Minibinder variants against a carrier domain-containing protein

The target is a carrier domain-containing protein from Actinomycetes.

Target sequence: MSVTPQDAAATVMPSLDELRGVVAEILDADAADVTDDADFMADLEVDSLMALEVVVVLEKRFGVKFSESELRQVTSLRQAHQLLDRKIPAL

Starting minibinder sequence: SEKARRKLVEKFNFFREPLAEFFSATLQLKRIKSEEARRFLREAQGIRNLLRELFAEEELSPEKMEEIKAKIEDFAARAKKFLAEERARQ

A model of the two together, with the target as the first chain:
Amino acid sequence: MSVTPQDAAATVMPSLDELRGVVAEILDADAADVTDDADFMADLEVDSLMALEVVVVLEKRFGVKFSESELRQVTSLRQAHQLLDRKIPAL
Amino acid sequence: SEKARRKLVEKFNFFREPLAEFFSATLQLKRIKSEEARRFLREAQGIRNLLRELFAEEELSPEKMEEIKAKIEDFAARAKKFLAEERARQ
């Protein structure tokens, strides 16, 4: 009997370093370049579709849904991390 | 404007689940070093180009949205089958 993806989709708040790895993978970037405050578009050559990719992958991996105003807040690793902290239920 | 904002949210909601599957498959494919995986990745780039064009349009095009969604879903299904076969070979 195999474990389904839904059984593994626990909503666990990632550390900043864990999120750095996820974002770097999405952006096909070196994790060392995804610094806490680097602006995705200005500093990391992220275009609008790649920015949407970050949002959609984070929603899927962490079981959250971002509002329109929250989408505008996903501009750096630190901002994404703070947004997830607000959206993922506390213990 | 409110009208432009609503159109953006509609596109986002329409593509939310298909894109999640598409991007997940693409990330897994990048880890496979084979000609078939590279062909999948080239197809994925074509689909990304179509999405970029669609998101640049001011008006909603339901027919284009459905066409692109179908391409995303077909890609994801074929990629998932390939990925499962690759895991079984190991």

Nothing here is measured experimentally; structures and binding effects alike are computational predictions.

Step 1 makes E17W in the binder's first helix, and predicted binding is essentially unchanged. Neither the glutamate nor the tryptophan holds a steady contact with the target, so the large ring appears to have nothing to rest against. The starting design remains the incumbent, the best design so far and the base for the next mutation.

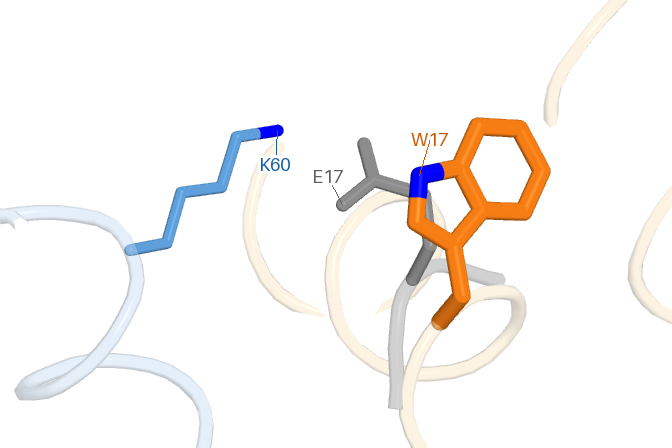
Binder mutation E17W with target K60, showing the old side chain in gray, the new one in orange and the target residue in blue. Each close-up shows one of several predicted models, with close polar atoms joined by dashes; the text follows the consensus of the predictions, so the two can differ.

Step 2, F12Y in the first helix, comes out level with the incumbent. Binder F12 lies against target L52 and L71, and tyrosine keeps both while also reaching V55 and V56. The wider hydrophobic contact brings no predicted advantage, and F12 stays.

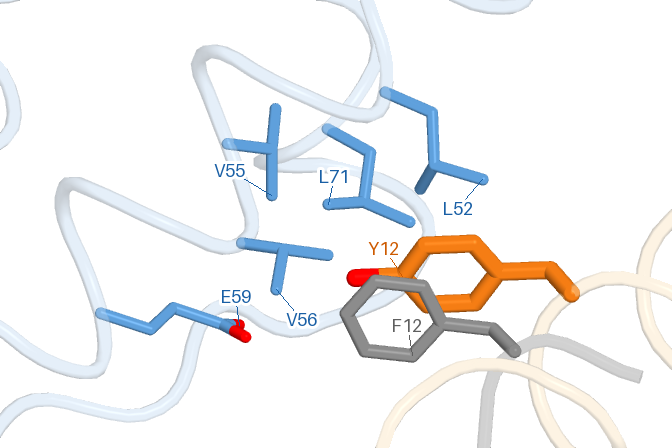
Binder mutation F12Y with target L52, V55, V56, E59 and L71.

Step 3 tries F12L, which also leaves predicted binding about where it was. The smaller leucine holds on to target L52 but gives up L71. In this background, a nonpolar side chain that covers L52 seems to be enough. The mutation is not kept.

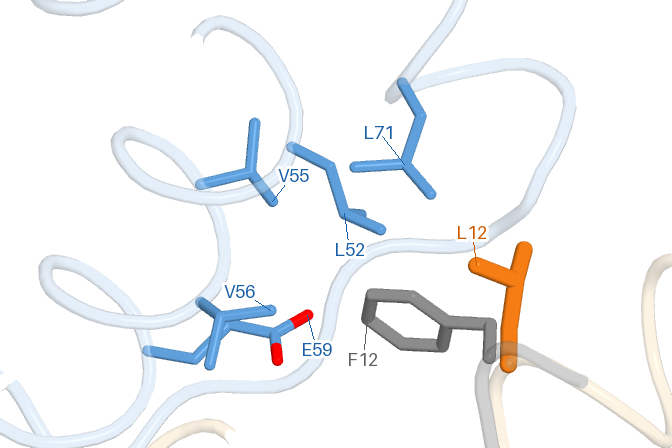
Binder mutation F12L with target L52, V55, V56, E59 and L71.

Step 4 introduces L8F in the first helix and gives a large predicted gain. Binder L8 has no steady target contact, and the phenylalanine only grazes target L52. A larger hydrophobic group may fill space at the edge of the interface, but so light a contact does not explain the size of the gain. The L8F variant becomes the incumbent.

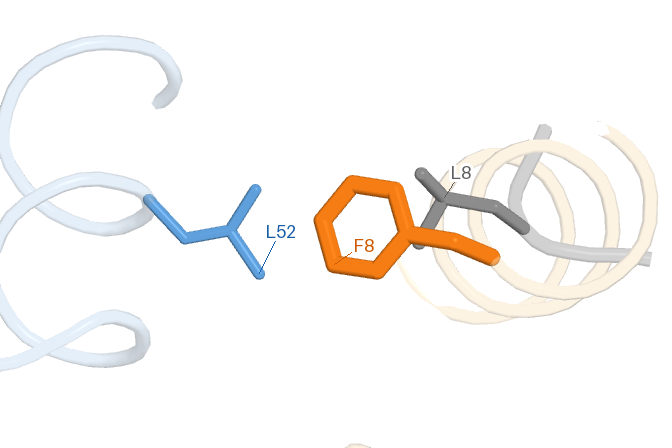
Binder mutation L8F with target L52.

Step 5 repeats F12Y, now alongside F8, and the result is inferior by the score. Here binder F12 contacts target L52, V56 and L71. Tyrosine adds V55 and E59, forming a hydrogen bond to the latter, while binder R48 loses its packing against target L49. The hydroxyl may be harder to accommodate with F8 one helical turn away, which would explain why the same mutation is neutral in step 2. F12 is retained.

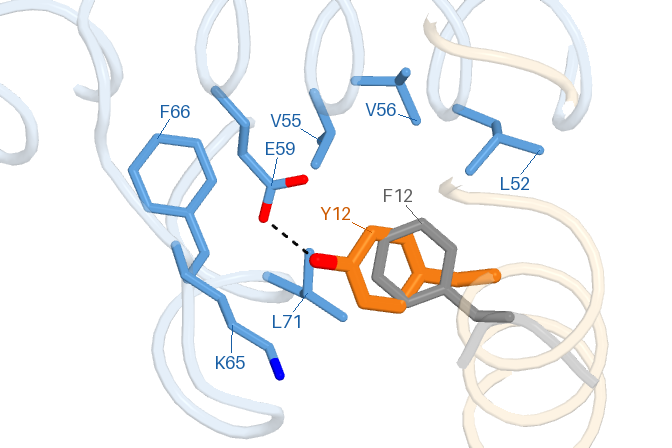
Binder mutation F12Y with target L52, V55, V56, E59, K65, F66 and L71.

Step 6, L27R farther along the first helix, is predicted to diminish binding sharply. Binder L27 rests on target E25, I26 and V57. Arginine trades that packing for a salt bridge to E25 and brings its positive charge near target R61. Binder E21 and S24 both lose hold of target K60, although binder R5 and F12 gain packing on target E68 and V55, respectively. The salt bridge probably cannot repay the lost hydrophobic contact and the charge repulsion, and L27 stays.

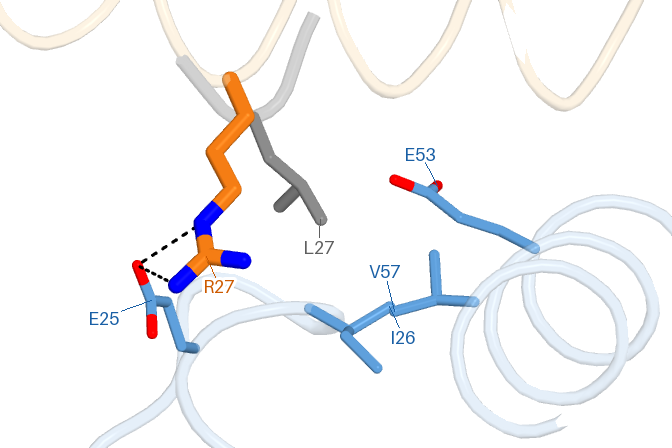
Binder mutation L27R with target E25, I26, E53 and V57.

Step 7 makes K11I in the first helix and is predicted to boost binding. The lysine has no lasting target contact, while the isoleucine just brushes target L52. More changes elsewhere: binder F8 settles on target A51, binder F12 reaches target V55, and binder E2 forms a salt bridge with target R72. The benefit may therefore be indirect, with a nonpolar neighbor helping to seat the aromatic rings. The incumbent now carries L8F and K11I.

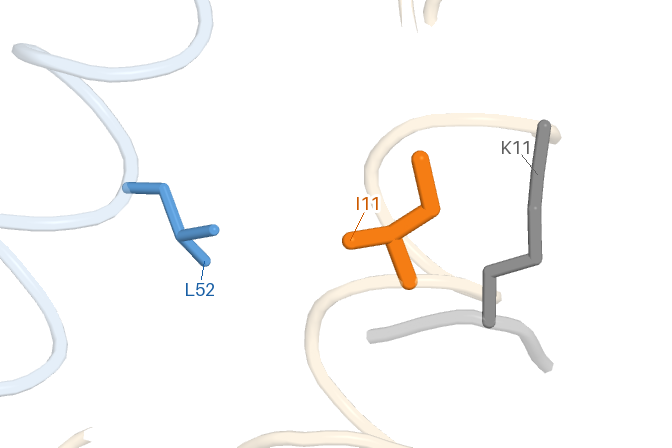
Binder mutation K11I with target L52.

Step 8, F55Y in the second helix, brings a large predicted loss. Binder F55 sits against target S48, L49 and L52, and tyrosine keeps S48 and L52 but loses L49. The added hydroxyl plausibly shifts the ring on a surface that suits a wholly nonpolar group. The mutation is dropped.

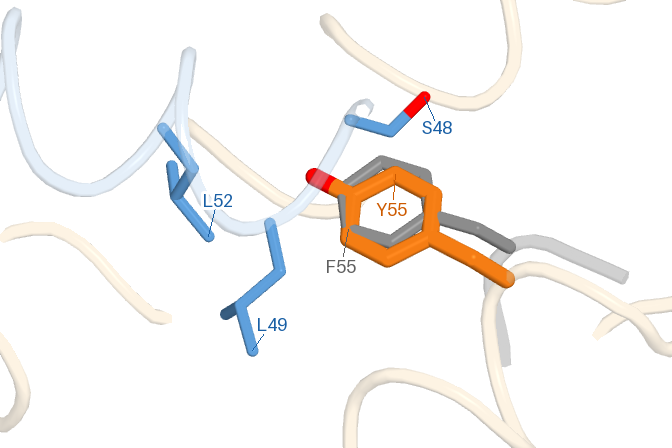
Binder mutation F55Y with target S48, L49 and L52.

Step 9 tries F55N, which is inferior to the incumbent by the score. The short, polar asparagine leaves target L49 and L52 altogether and only skims S48. Both replacements thus point to the value of nonpolar contact with L49, though the contacts do not explain why tyrosine costs more. F55 stays.

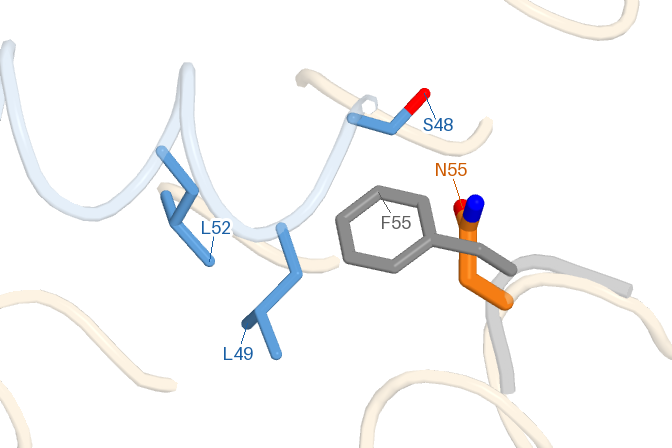
Binder mutation F55N with target S48, L49 and L52.

Step 10 makes F12E, a predicted loss. In the current incumbent, binder F12 spans target L52, V55, V56, E59 and L71. Glutamate keeps only the packing on L52 and V55, and forms a salt bridge with target K65 while approaching the negatively charged E59. Binder F8 gains target V55 and binder N13 hydrogen-bonds to target K65, but binder S24 loses target K60. The new contacts apparently do not make up for putting a charge on a largely hydrophobic patch, so F12 is kept.

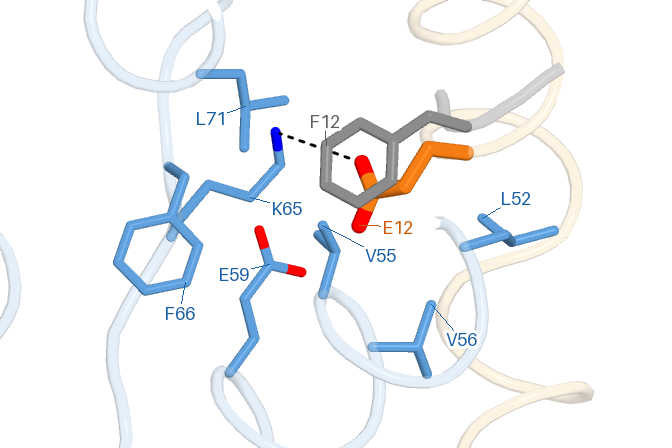
Binder mutation F12E with target L52, V55, V56, E59, K65, F66 and L71.

Step 11, E2D at the start of the first helix, makes no appreciable difference to the score. The shorter aspartate loses the salt bridge from binder E2 to target R72 and finds no other steady partner, which suggests that this pairing contributes little. The incumbent stands.

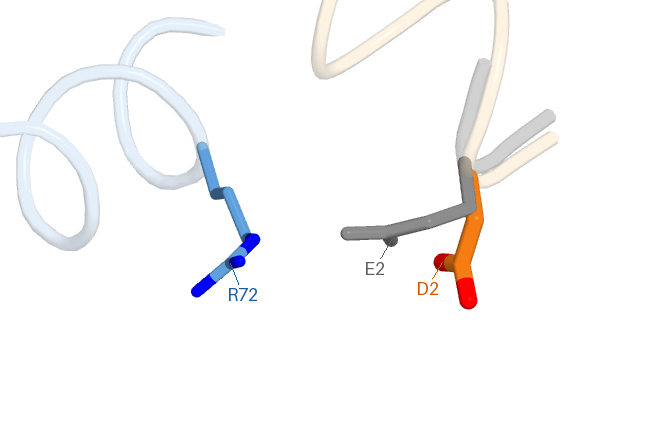
Binder mutation E2D with target R72.

Step 12 places E21Y in the first helix, and predicted binding holds steady. The salt bridge from binder E21 to target K60 disappears, and tyrosine makes no stable contact. Meanwhile binder R16 gains a hydrogen bond to the backbone of target F66. The changes may offset each other, or both may be minor. E21 is retained.

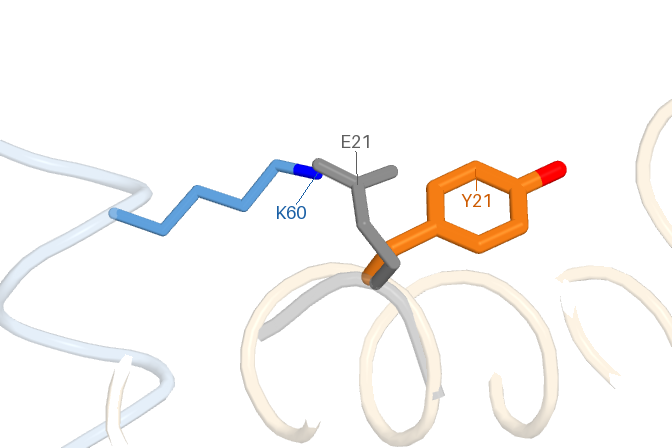
Binder mutation E21Y with target K60.

Step 13, F8Y, is on a par with the incumbent. Binder F8 by now packs against target A51, L52 and L71. Tyrosine keeps L52 and L71, loses A51 and hydrogen-bonds to the backbone of L52. The hydroxyl finds a partner, which may be why it is tolerated, but there is no predicted gain and F8 stays.

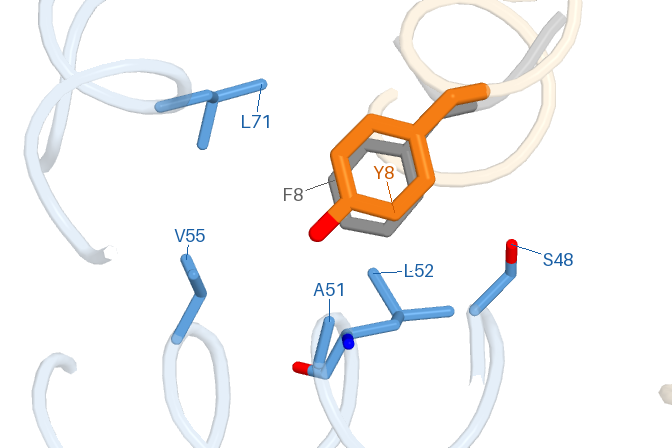
Binder mutation F8Y with target S48, A51, L52, V55 and L71.

Step 14 makes A20F in the first helix and is predicted to diminish binding. Binder A20 lies against target K60, and phenylalanine keeps that contact and adds V56. However, binder E21 loses its salt bridge to K60, and binder S24 loses its packing on the same lysine. The bulky ring probably crowds K60 away from these neighbors. The alanine is kept.

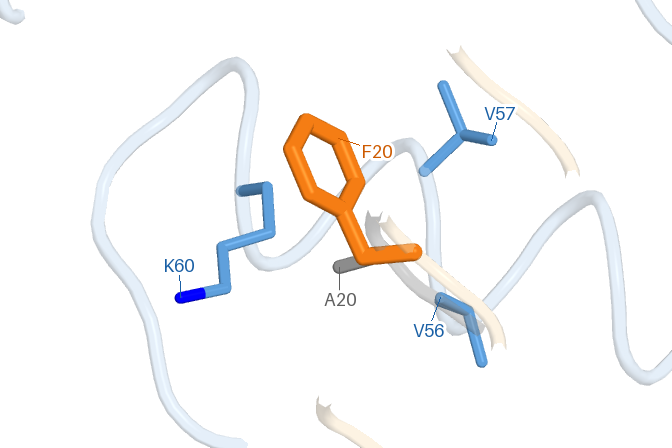
Binder mutation A20F with target V56, V57 and K60.

Step 15, R5F near the start of the first helix, is superior by the score. In the incumbent, binder R5 lies against target R72, putting like charges close together. Phenylalanine packs against target E68, L71 and R72, and binder R6 picks up a salt bridge to E68. Relief of repulsion and broader packing are both likely contributors. R5F joins L8F and K11I in the incumbent.

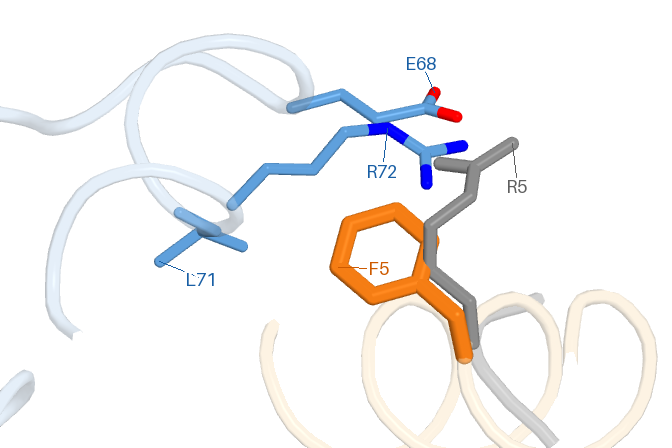
Binder mutation R5F with target E68, L71 and R72.

Step 16 tries R31N at the far end of the first helix, with no clear change in predicted binding. Binder R31 forms a salt bridge with target E25, whereas asparagine has no steady contact. This peripheral charge pair seems dispensable, perhaps because water competes for both partners. The incumbent is unchanged.

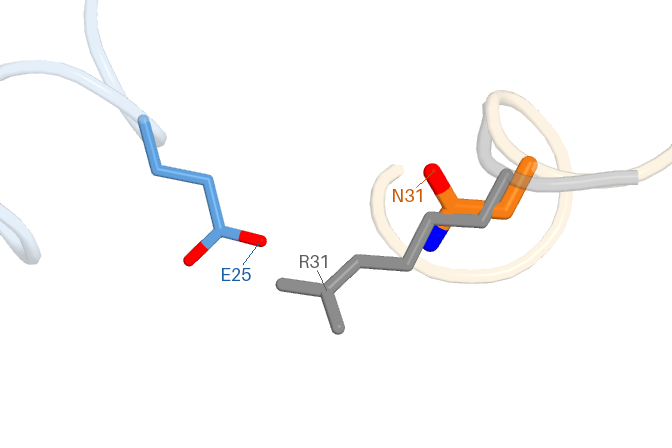
Binder mutation R31N with target E25.

Step 17, R6K in the first helix, is neutral by the score. Lysine preserves the salt bridge that binder R6 makes with target E68 and also packs against that glutamate. It sits near the positive target R72, however, and binder E2 ends up close to the negative E68. These small effects may cancel, and R6 stays.

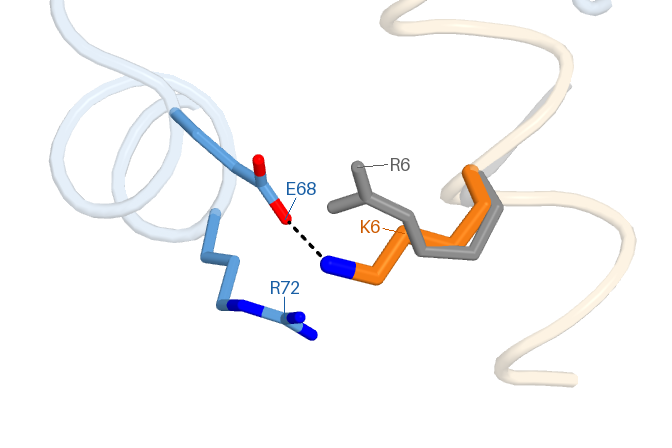
Binder mutation R6K with target E68 and R72.

Step 18 makes R48Q in the second helix and yields neither a predicted gain nor a loss. Glutamine keeps the packing of binder R48 against target L49 but drops its salt bridge to target E53. The charge therefore appears unnecessary here. The mutation is not carried forward.

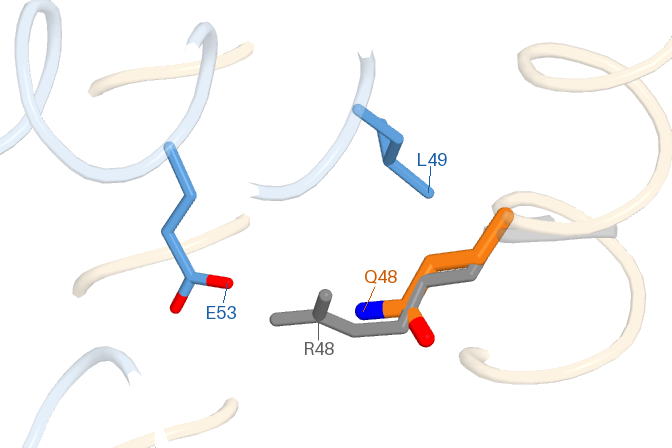
Binder mutation R48Q with target L49 and E53.

The best design overall is the incumbent from step 15, carrying R5F, L8F and K11I. It is far superior to the start by the score, and its interface is predicted with confidence.

Final sequence: SEKAFRKFVEIFNFFREPLAEFFSATLQLKRIKSEEARRFLREAQGIRNLLRELFAEEELSPEKMEEIKAKIEDFAARAKKFLAEERARQ

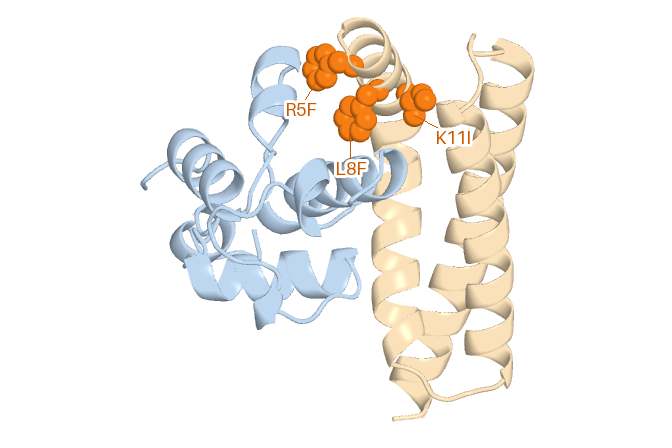
The whole final complex, with the target in pale blue, the binder in pale orange and the side chains changed by R5F, L8F and K11I as orange spheres.

The predictions favor a binder that covers the target's hydrophobic helical surface, around L49, L52, V56 and L71, with nonpolar side chains. On the binder's first helix, that means phenylalanine over arginine at position 5, an aromatic ring at 8, where phenylalanine and tyrosine do about equally well, and isoleucine over lysine at 11. Position 12 suits phenylalanine, with leucine matching it in the starting background. Position 20 favors a small side chain and position 27 a hydrophobic one, while on the second helix position 55 favors phenylalanine. Binder V9, L19, F23 and L51 also pack against the target in the model, and binder R16 and R52 pair with target E59 and D47, but these positions are untested.

The salt bridges from binder positions 2, 21, 31 and 48 can each be given up singly with little predicted effect, and new ones do not compensate for lost hydrophobic packing. The predictions argue against glutamate at binder position 12, tyrosine there once F8 is present, a bulky ring at 20, arginine at 27, and a polar group at 55, even one as small as an added hydroxyl.